# Side-chain swaps in a minibinder against a Muribaculaceae response regulator

The target was a DNA-binding response regulator from Muribaculaceae, possibly a single domain of it: MMPKMDGFTMAKEIRKLSPTVPLLFLTAKSTIDDVEQGFEIGANDYLKKPFELRELIVRIKALLRRYGDNRTEDIRFAIGTYIFNVTTQTLSFGDKETELSHFEAKILERLATNIGKTVDASELMIAVWQRDEQSNRNSLHGYIHKLRRALRHDPSISIINQRGFGYMLVIRN

The starting design was a 65-residue minibinder: MSPAERYAKELLAFIDKAEKASGGDPDVFLAAISKKMAKLREKYGFYLPIIDPDSENPYYGKPPQ

Predicted starting complex, target first:
Amino acid sequence: MMPKMDGFTMAKEIRKLSPTVPLLFLTAKSTIDDVEQGFEIGANDYLKKPFELRELIVRIKALLRRYGDNRTEDIRFAIGTYIFNVTTQTLSFGDKETELSHFEAKILERLATNIGKTVDASELMIAVWQRDEQSNRNSLHGYIHKLRRALRHDPSISIINQRGFGYMLVIRN
Amino acid sequence: MSPAERYAKELLAFIDKAEKASGGDPDVFLAAISKKMAKLREKYGFYLPIIDPDSENPYYGKPPQ
């Protein structure tokens, strides 16, 4: 039987990894100390039990408004004839625009920042998964394949596997 | 539209569906929302942890594995 981790310990771990992520506690009325502990770890909101489903939904919707902030800077890279917009996670080729997944965009950003230089596989995995584990190496290969397809319309672009080291984005003249 | 705005928009649209399917049951709703948040996390890179310190399963919206 795996040991149970309490919700406050989980919240502390989440705050170490993601200091600003919105966080909602569901708590019993008899846990006044839990509410005070929640404030100490920076919970964004809480909801006392018992609650109606409508109350939960209102709280979730309020927290989601934090994701609607439009002040994010627009960061773009030229990759051959493509424009990669890091902020919107999109690739543009002429008047066509393609969405990338978050992991695809994170990988491409690292490669585009280092055009012509090998980016270590460990660095790519840390950027995406915040750790370097063997299972992530197989997933990395899959994302590289997807990026090659997304960039296929410009034959000057190659993502080269530097076996044993990492990947390199190159653009041939 | 930013990936954060897309995340919020898609999750908000799903919330209405999940509420109807749940029949008012918060546990059914939270299970559905947790699954959707996992998919949206991969797509947009955002999540919303919902933590129940009184529960045997004290966490919804789990960080990435």

The site centred on the target helix carrying I57, K61 and L64, and on the target strand from L23 to L26. The binder laid two helices against the former region and paired a short strand with the latter. Nothing was measured experimentally; all structures and binding effects were computational predictions. Each candidate was made from, and compared with, the current lead, the best design up to that point.

## The second helix and the entry to the strand

The first candidate combined L30K and P58L. In the binder's second helix, L30 had rested on target L56, while P58, in a loop, had only grazed target M10. Scoring suggested poorer binding. L58 now packed against M10, but K30 found no stable partner, and the binder's P26 and F29 lost target F51 and I60, respectively. A charged side chain may have suited this hydrophobic patch poorly.

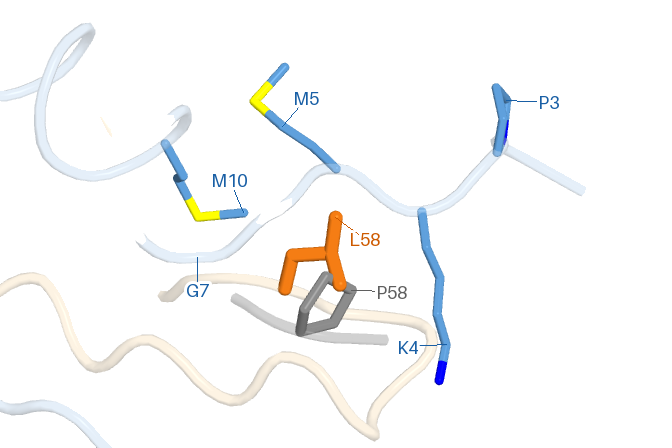
P58L near target G7 and M10, with the old side chain in gray, the new one in orange and target residues in blue. Only one of the repeated predictions is pictured each time, with dashes for its possible hydrogen bonds; the text goes by what most predictions agree on, which may be fewer bonds.

The next candidate carried F29N, L30F and P58A. F29 had covered target L53, L56, I57 and I60, alongside the contacts of L30 and P58 just described. According to the prediction, the swaps made the binder far worse at holding the target. No reliable bound arrangement emerged, so new contacts could not be assigned. Replacing a broad aromatic anchor with a small polar amide was the likeliest cause, though it was not tested alone.

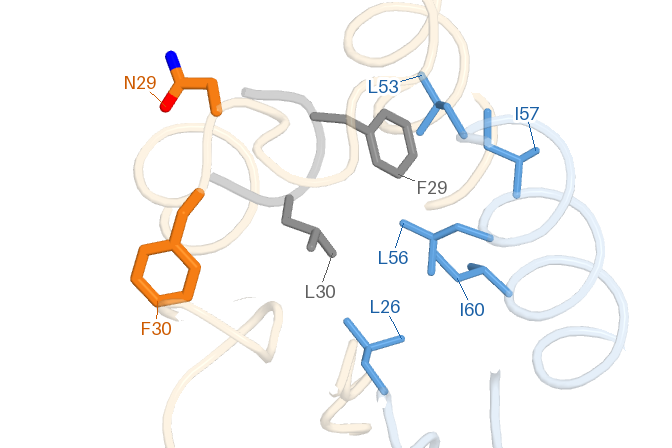
F29N and L30F, laid onto the earlier design's pose, with target L26, L53, L56, I57 and I60.

F46P and P49L altered the approach to the binder's strand. F46 had leaned on target Y67, and P49 had touched target I14 and V21 while bonding backbone to backbone with L24. Grafting the pair onto the current lead improved its predicted grip. P46 made only glancing contacts, whereas L49 kept the earlier partners and added packing on target L23 and a backbone hydrogen bond with P22. Unlike proline, leucine has a backbone NH to donate, which plausibly extended the strand pairing. This candidate became the current lead, and both swaps were carried forward.

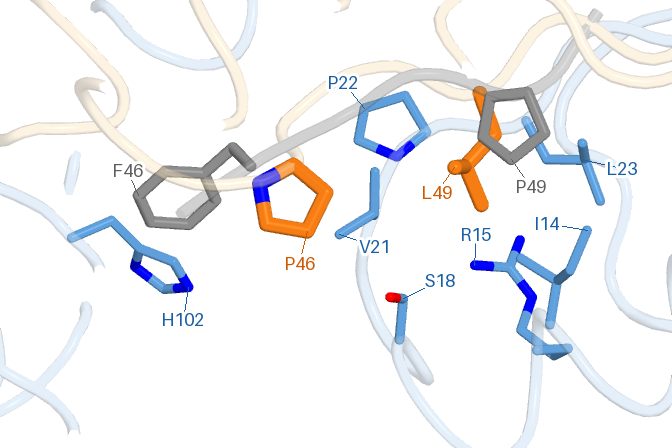
P49L and F46P beside target I14, V21, P22, L23 and H102.

## The first helix, the strand and its flanking loops

L12Y replaced a first-helix leucine lying on target K61 and L64, and Y59I a loop tyrosine lying on target I14. The binder was predicted to bind no differently. Y12 kept both partners, and I59 added target M10 to I14. Both positions apparently accepted other bulky side chains, and the current lead stayed in place.

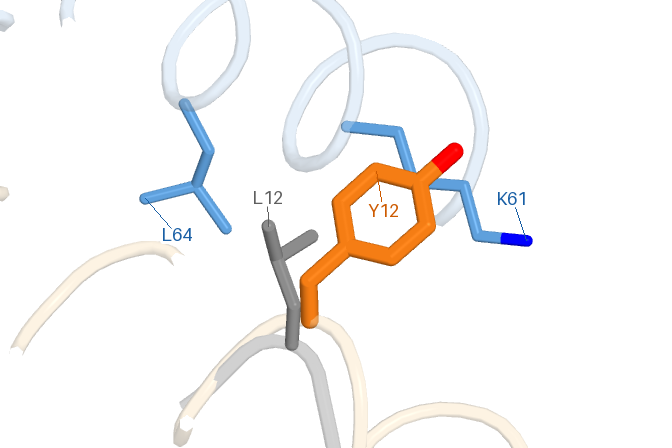
L12Y against target K61 and L64.

G24R, I50Y and I51G came together. Loop residue G24 had skimmed target L53; in the strand, I50 had packed on target L26 and I60, and I51 on A11, I14 and L23. Predicted affinity turned out lower. R24 remained peripheral, Y50 exchanged I60 for target L24, and G51 kept only its backbone bonds to L24 and L26. Strand pairing probably could not make up for the missing side-chain packing.

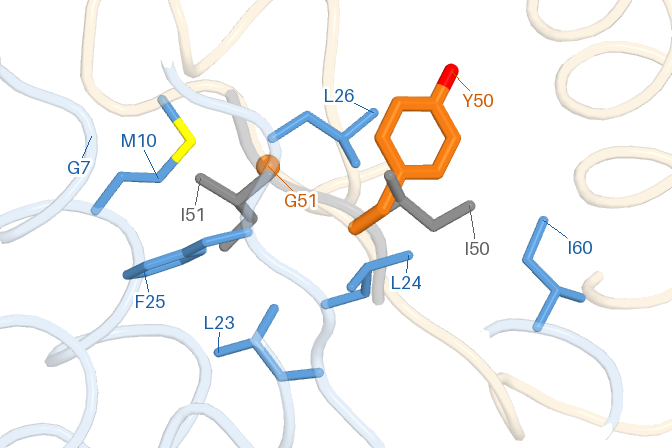
I51G and I50Y along target L23 to L26, with M10 and I60 nearby.

A4F and Y59M changed residues that had touched target Y67 and I14, respectively. The candidate was modelled to bind about as strongly as the current lead. M59 retained I14, and F4 spread over target L64, Y67 and G68, but the binder's Y7 and A8 lost their packing in that area. The larger ring seemed merely to take over its neighbours' contacts, and neither swap was kept.

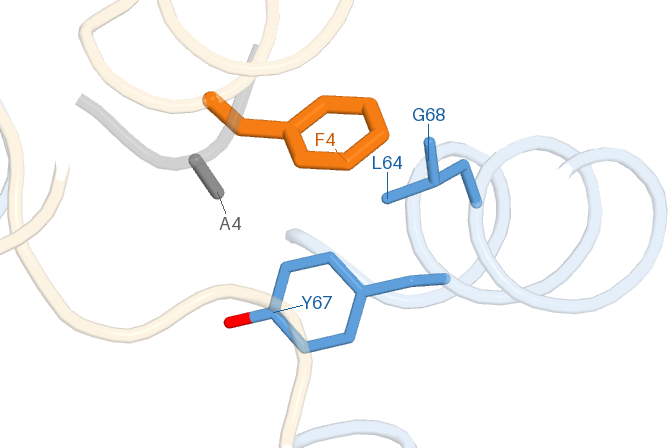
A4F beside target L64, Y67 and G68.

E19D shortened a first-helix residue resting on target I57, and Y47M replaced a loop residue that packed on target Y67 and hydrogen-bonded to it through the binder's backbone. Scoring suggested essentially unchanged binding. All these contacts survived, as might be expected for a bond that did not involve the tyrosine side chain.

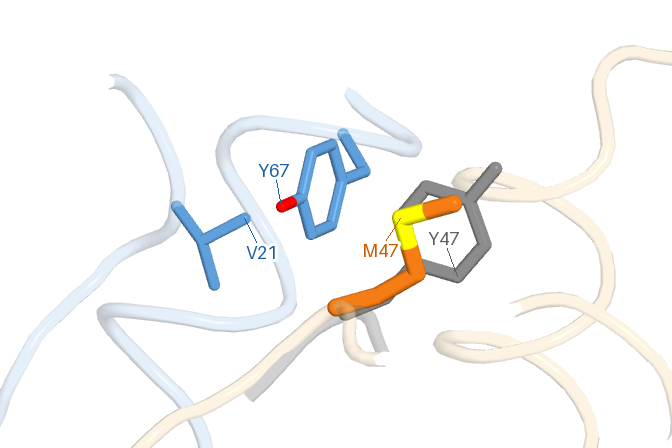
Y47M near target V21 and Y67.

P46D and Y47R put charges into the same loop, where P46 had brushed target S18, V21 and H102 and Y47 had held Y67. According to the prediction, the binder was no better or worse at holding the target. D46 only grazed target V21 and Q130, while R47 preserved both interactions with Y67. A long side chain seemed able to stand in for the ring. Both candidates altering Y47 were left behind.

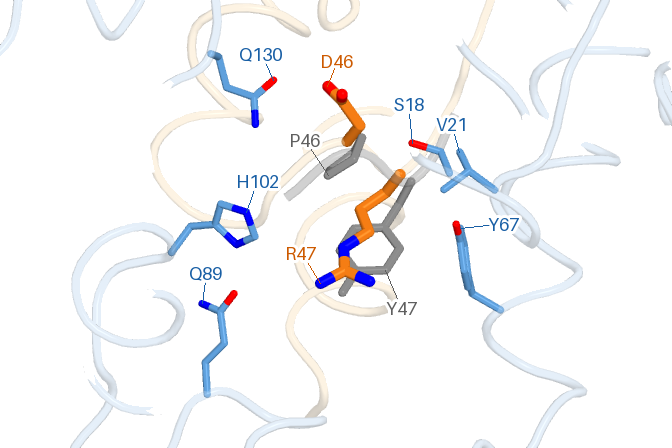
Y47R and P46D among target S18, V21, Y67, H102 and Q130.

## The two helices and the adjoining turns

E5Y and Y7K lay early in the first helix, where E5 had lightly touched target Y67, G68 and N70, and Y7 had packed on target L64. Grafting them onto the current lead loosened its predicted grip. Y5 settled on G68, but K7 left L64 and made only faint contact with target Q89 and E99. The binder's A8 packing and Y47 backbone bond to target Y67 also disappeared. Losing the ring at position 7 may have unsettled this hydrophobic cluster.

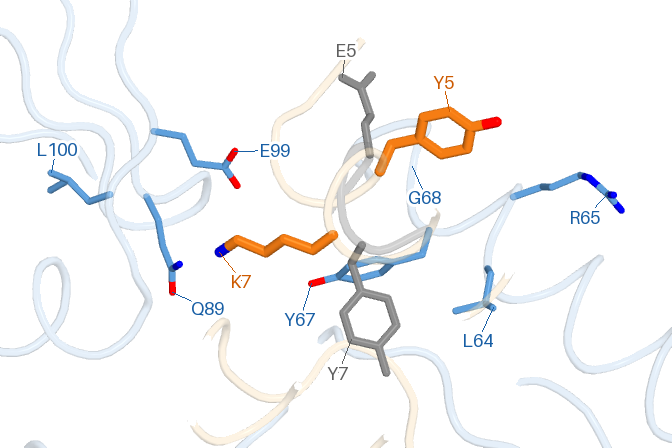
E5Y and Y7K near target L64, Y67, G68, Q89 and E99.

E19L was paired with G45A. E19 had lain on target I57, and G45, just beyond the second helix, had skimmed target H102. The binder was predicted to bind worse. L19 added target L53, A45 stayed marginal, and the binder's D52 lost target L26. These contacts did not clearly explain the decline, although the turn may have needed glycine's backbone freedom.

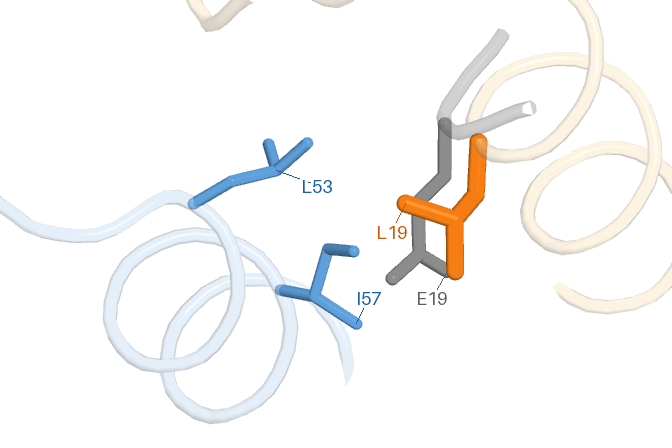
E19L beside target L53 and I57.

D16M and R41K changed one residue in each helix, which had made only light contact with target K61 and H102, respectively. Computed affinity turned out about the same. M16 had no lasting partner, K41 still grazed H102, and the binder's I15 lost K61. Neither position appeared to contribute much in the current lead, which was retained.

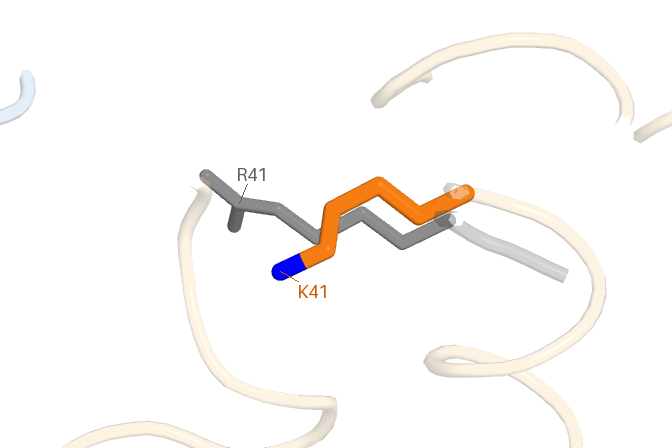
R41K, with no target residue close enough to be drawn.

L11R, D25Y and Y44E followed. First-helix L11 had packed on target L64, while D25 had brushed target L53, and Y44 target Q89 and H102. The candidate was modelled to bind much less strongly than the current lead. R11 still reached L64, Y25 remained marginal and E44 had no stable contact. However, the binder's Y7 and A8 lost L64, A4 lost target Y67, and I15 gained target I60 and L64. This suggested that a charge within the hydrophobic face had shifted the helix, though the other swaps could have contributed.

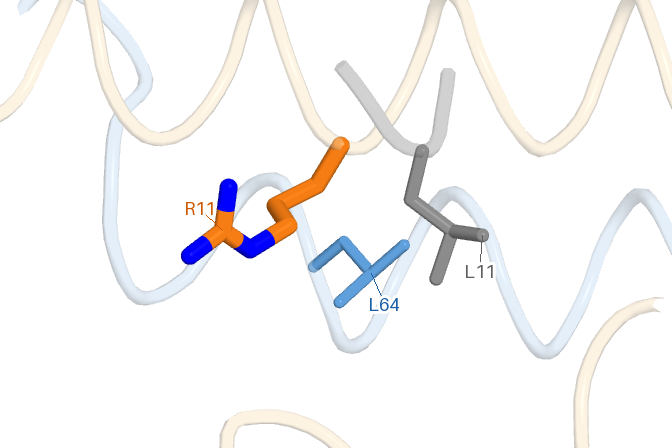
L11R against target L64.

## The strand at position 51 and its surroundings

D16N and I51V altered the light contact with target K61 and the strand residue covering target A11, I14 and L23. Scoring suggested little change in binding. N16 still grazed K61, and V51 packed on target M10, L23 and F25 with its backbone bonds intact. A smaller branched hydrophobe was apparently sufficient, but the current lead stood.

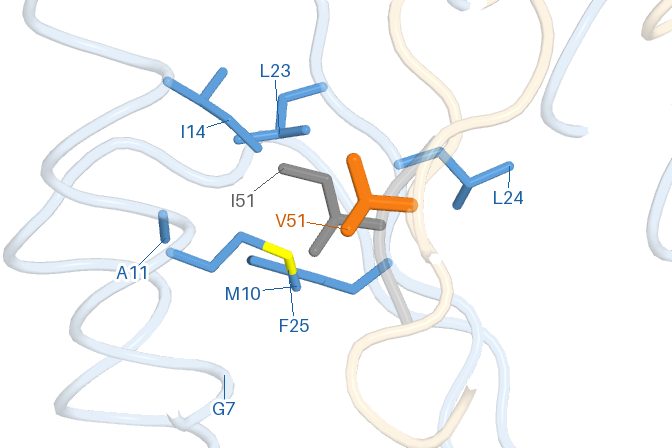
I51V among target M10, A11, I14, L23 and F25.

Y47R returned with I51F, replacing the tyrosine on target Y67 and the same strand isoleucine. According to the prediction, the binder held the target about as well as before. R47 again kept its Y67 contacts, and F51 added target M10 and F25 to the isoleucine's partners. The pocket seemed to have room for a ring without rewarding bulk as such, and the swaps were not adopted.

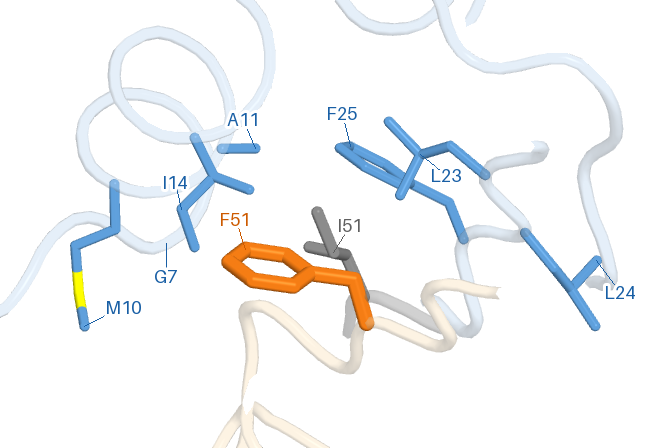
I51F among target M10, A11, I14, L23 and F25.

L30Y, I51L and D52P were combined next. L30 had packed on target L26 and L56, I51 had occupied its pocket, and D52 had touched L26 and formed a salt bridge with target K49. Grafting these swaps onto the current lead weakened its predicted grip. L51 remained well packed, but Y30 lost L56, P52 lost the salt bridge, and the binder's D54 lost hydrogen bonds to target T27 and A28. Positions 30 and 52 were therefore the more plausible causes.

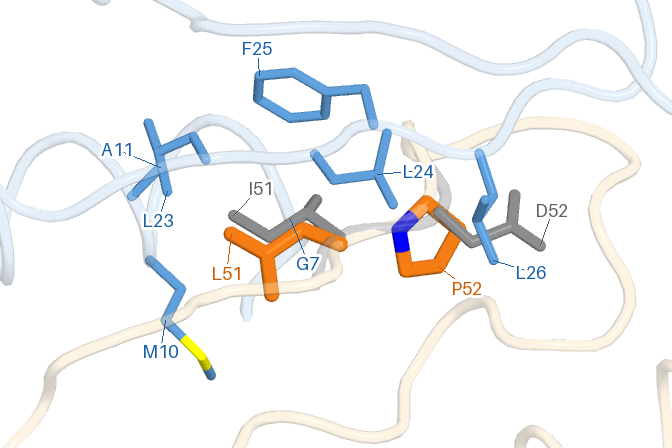
I51L and D52P near target M10, A11, L23, F25 and L26.

E19F, I51M and D54W replaced the glutamate on target I57, the pocket isoleucine and the loop aspartate bonded to target T27 and A28. The binder was predicted to bind no differently, and the current lead remained. F19 added target L53, M51 added target F25, and W54 exchanged hydrogen bonds for packing on T27. The added packing may have offset the lost bonds. Tolerance of phenylalanine at 19 also pointed tentatively to G45A as the problem in the E19L candidate.

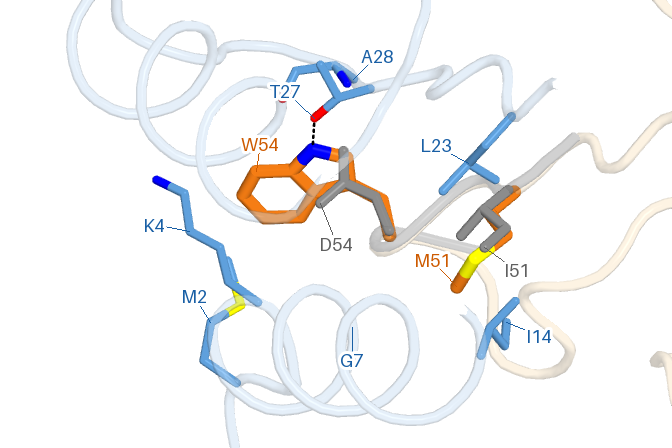
I51M and D54W near target I14, L23, T27 and A28.

L12D, I51Y and K62L spanned the interface. L12 had lain on target K61 and L64, I51 on target A11, I14 and L23, and loop residue K62 had lacked a stable partner. Predicted affinity turned out higher. D12 gave up L64 but formed a salt bridge with K61. Y51 kept its backbone bonds, packed on target A11, F25 and I41, and hydrogen-bonded to target Q37, while L62 covered I14. Elsewhere, the binder's E19 gained a salt bridge with target R54. The tyrosine hydroxyl may have supplied what phenylalanine lacked, but no swap was isolated, and all three were carried forward.

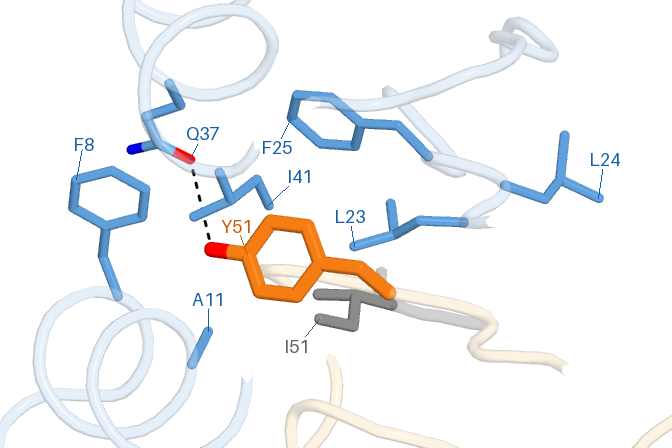
I51Y among target F8, A11, F25, Q37 and I41.

## What the target asked of a binder

The best design overall carried L12D, F46P, P49L, I51Y and K62L: MSPAERYAKELDAFIDKAEKASGGDPDVFLAAISKKMAKLREKYGPYLLIYDPDSENPYYGLPPQ

Its interface was modelled with confidence, and it was predicted to bind far better than the starting design.

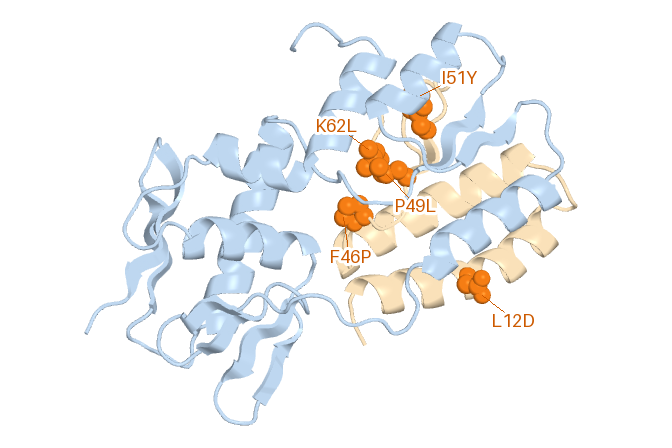
The final complex, with the target in pale blue, the binder in pale orange and side chains that differ from the start as orange spheres.

Although swaps were always tested in groups, the predictions favored two hydrophobic patches on the binder's helices: Y7 and L11 against target L64, and F29 and L30 against target L53, L56 and I57. They also favored a strand paired with target P22, L24 and L26, with leucine rather than proline at binder position 49 and isoleucine at 50. Position 51 accepted several hydrophobic side chains, with a tyrosine reaching target Q37 in the best design. That design also placed acidic residues at 12, 19 and 52 opposite target K61, R54 and K49, and leucine at 62 on target I14.

Binder positions 16, 47 and 59 tolerated varied side chains. The predictions argued against candidates with charged or small polar residues in the hydrophobic patches, aromatics at 30 or 50, alanine at 45, glycine at 51 or proline at 52.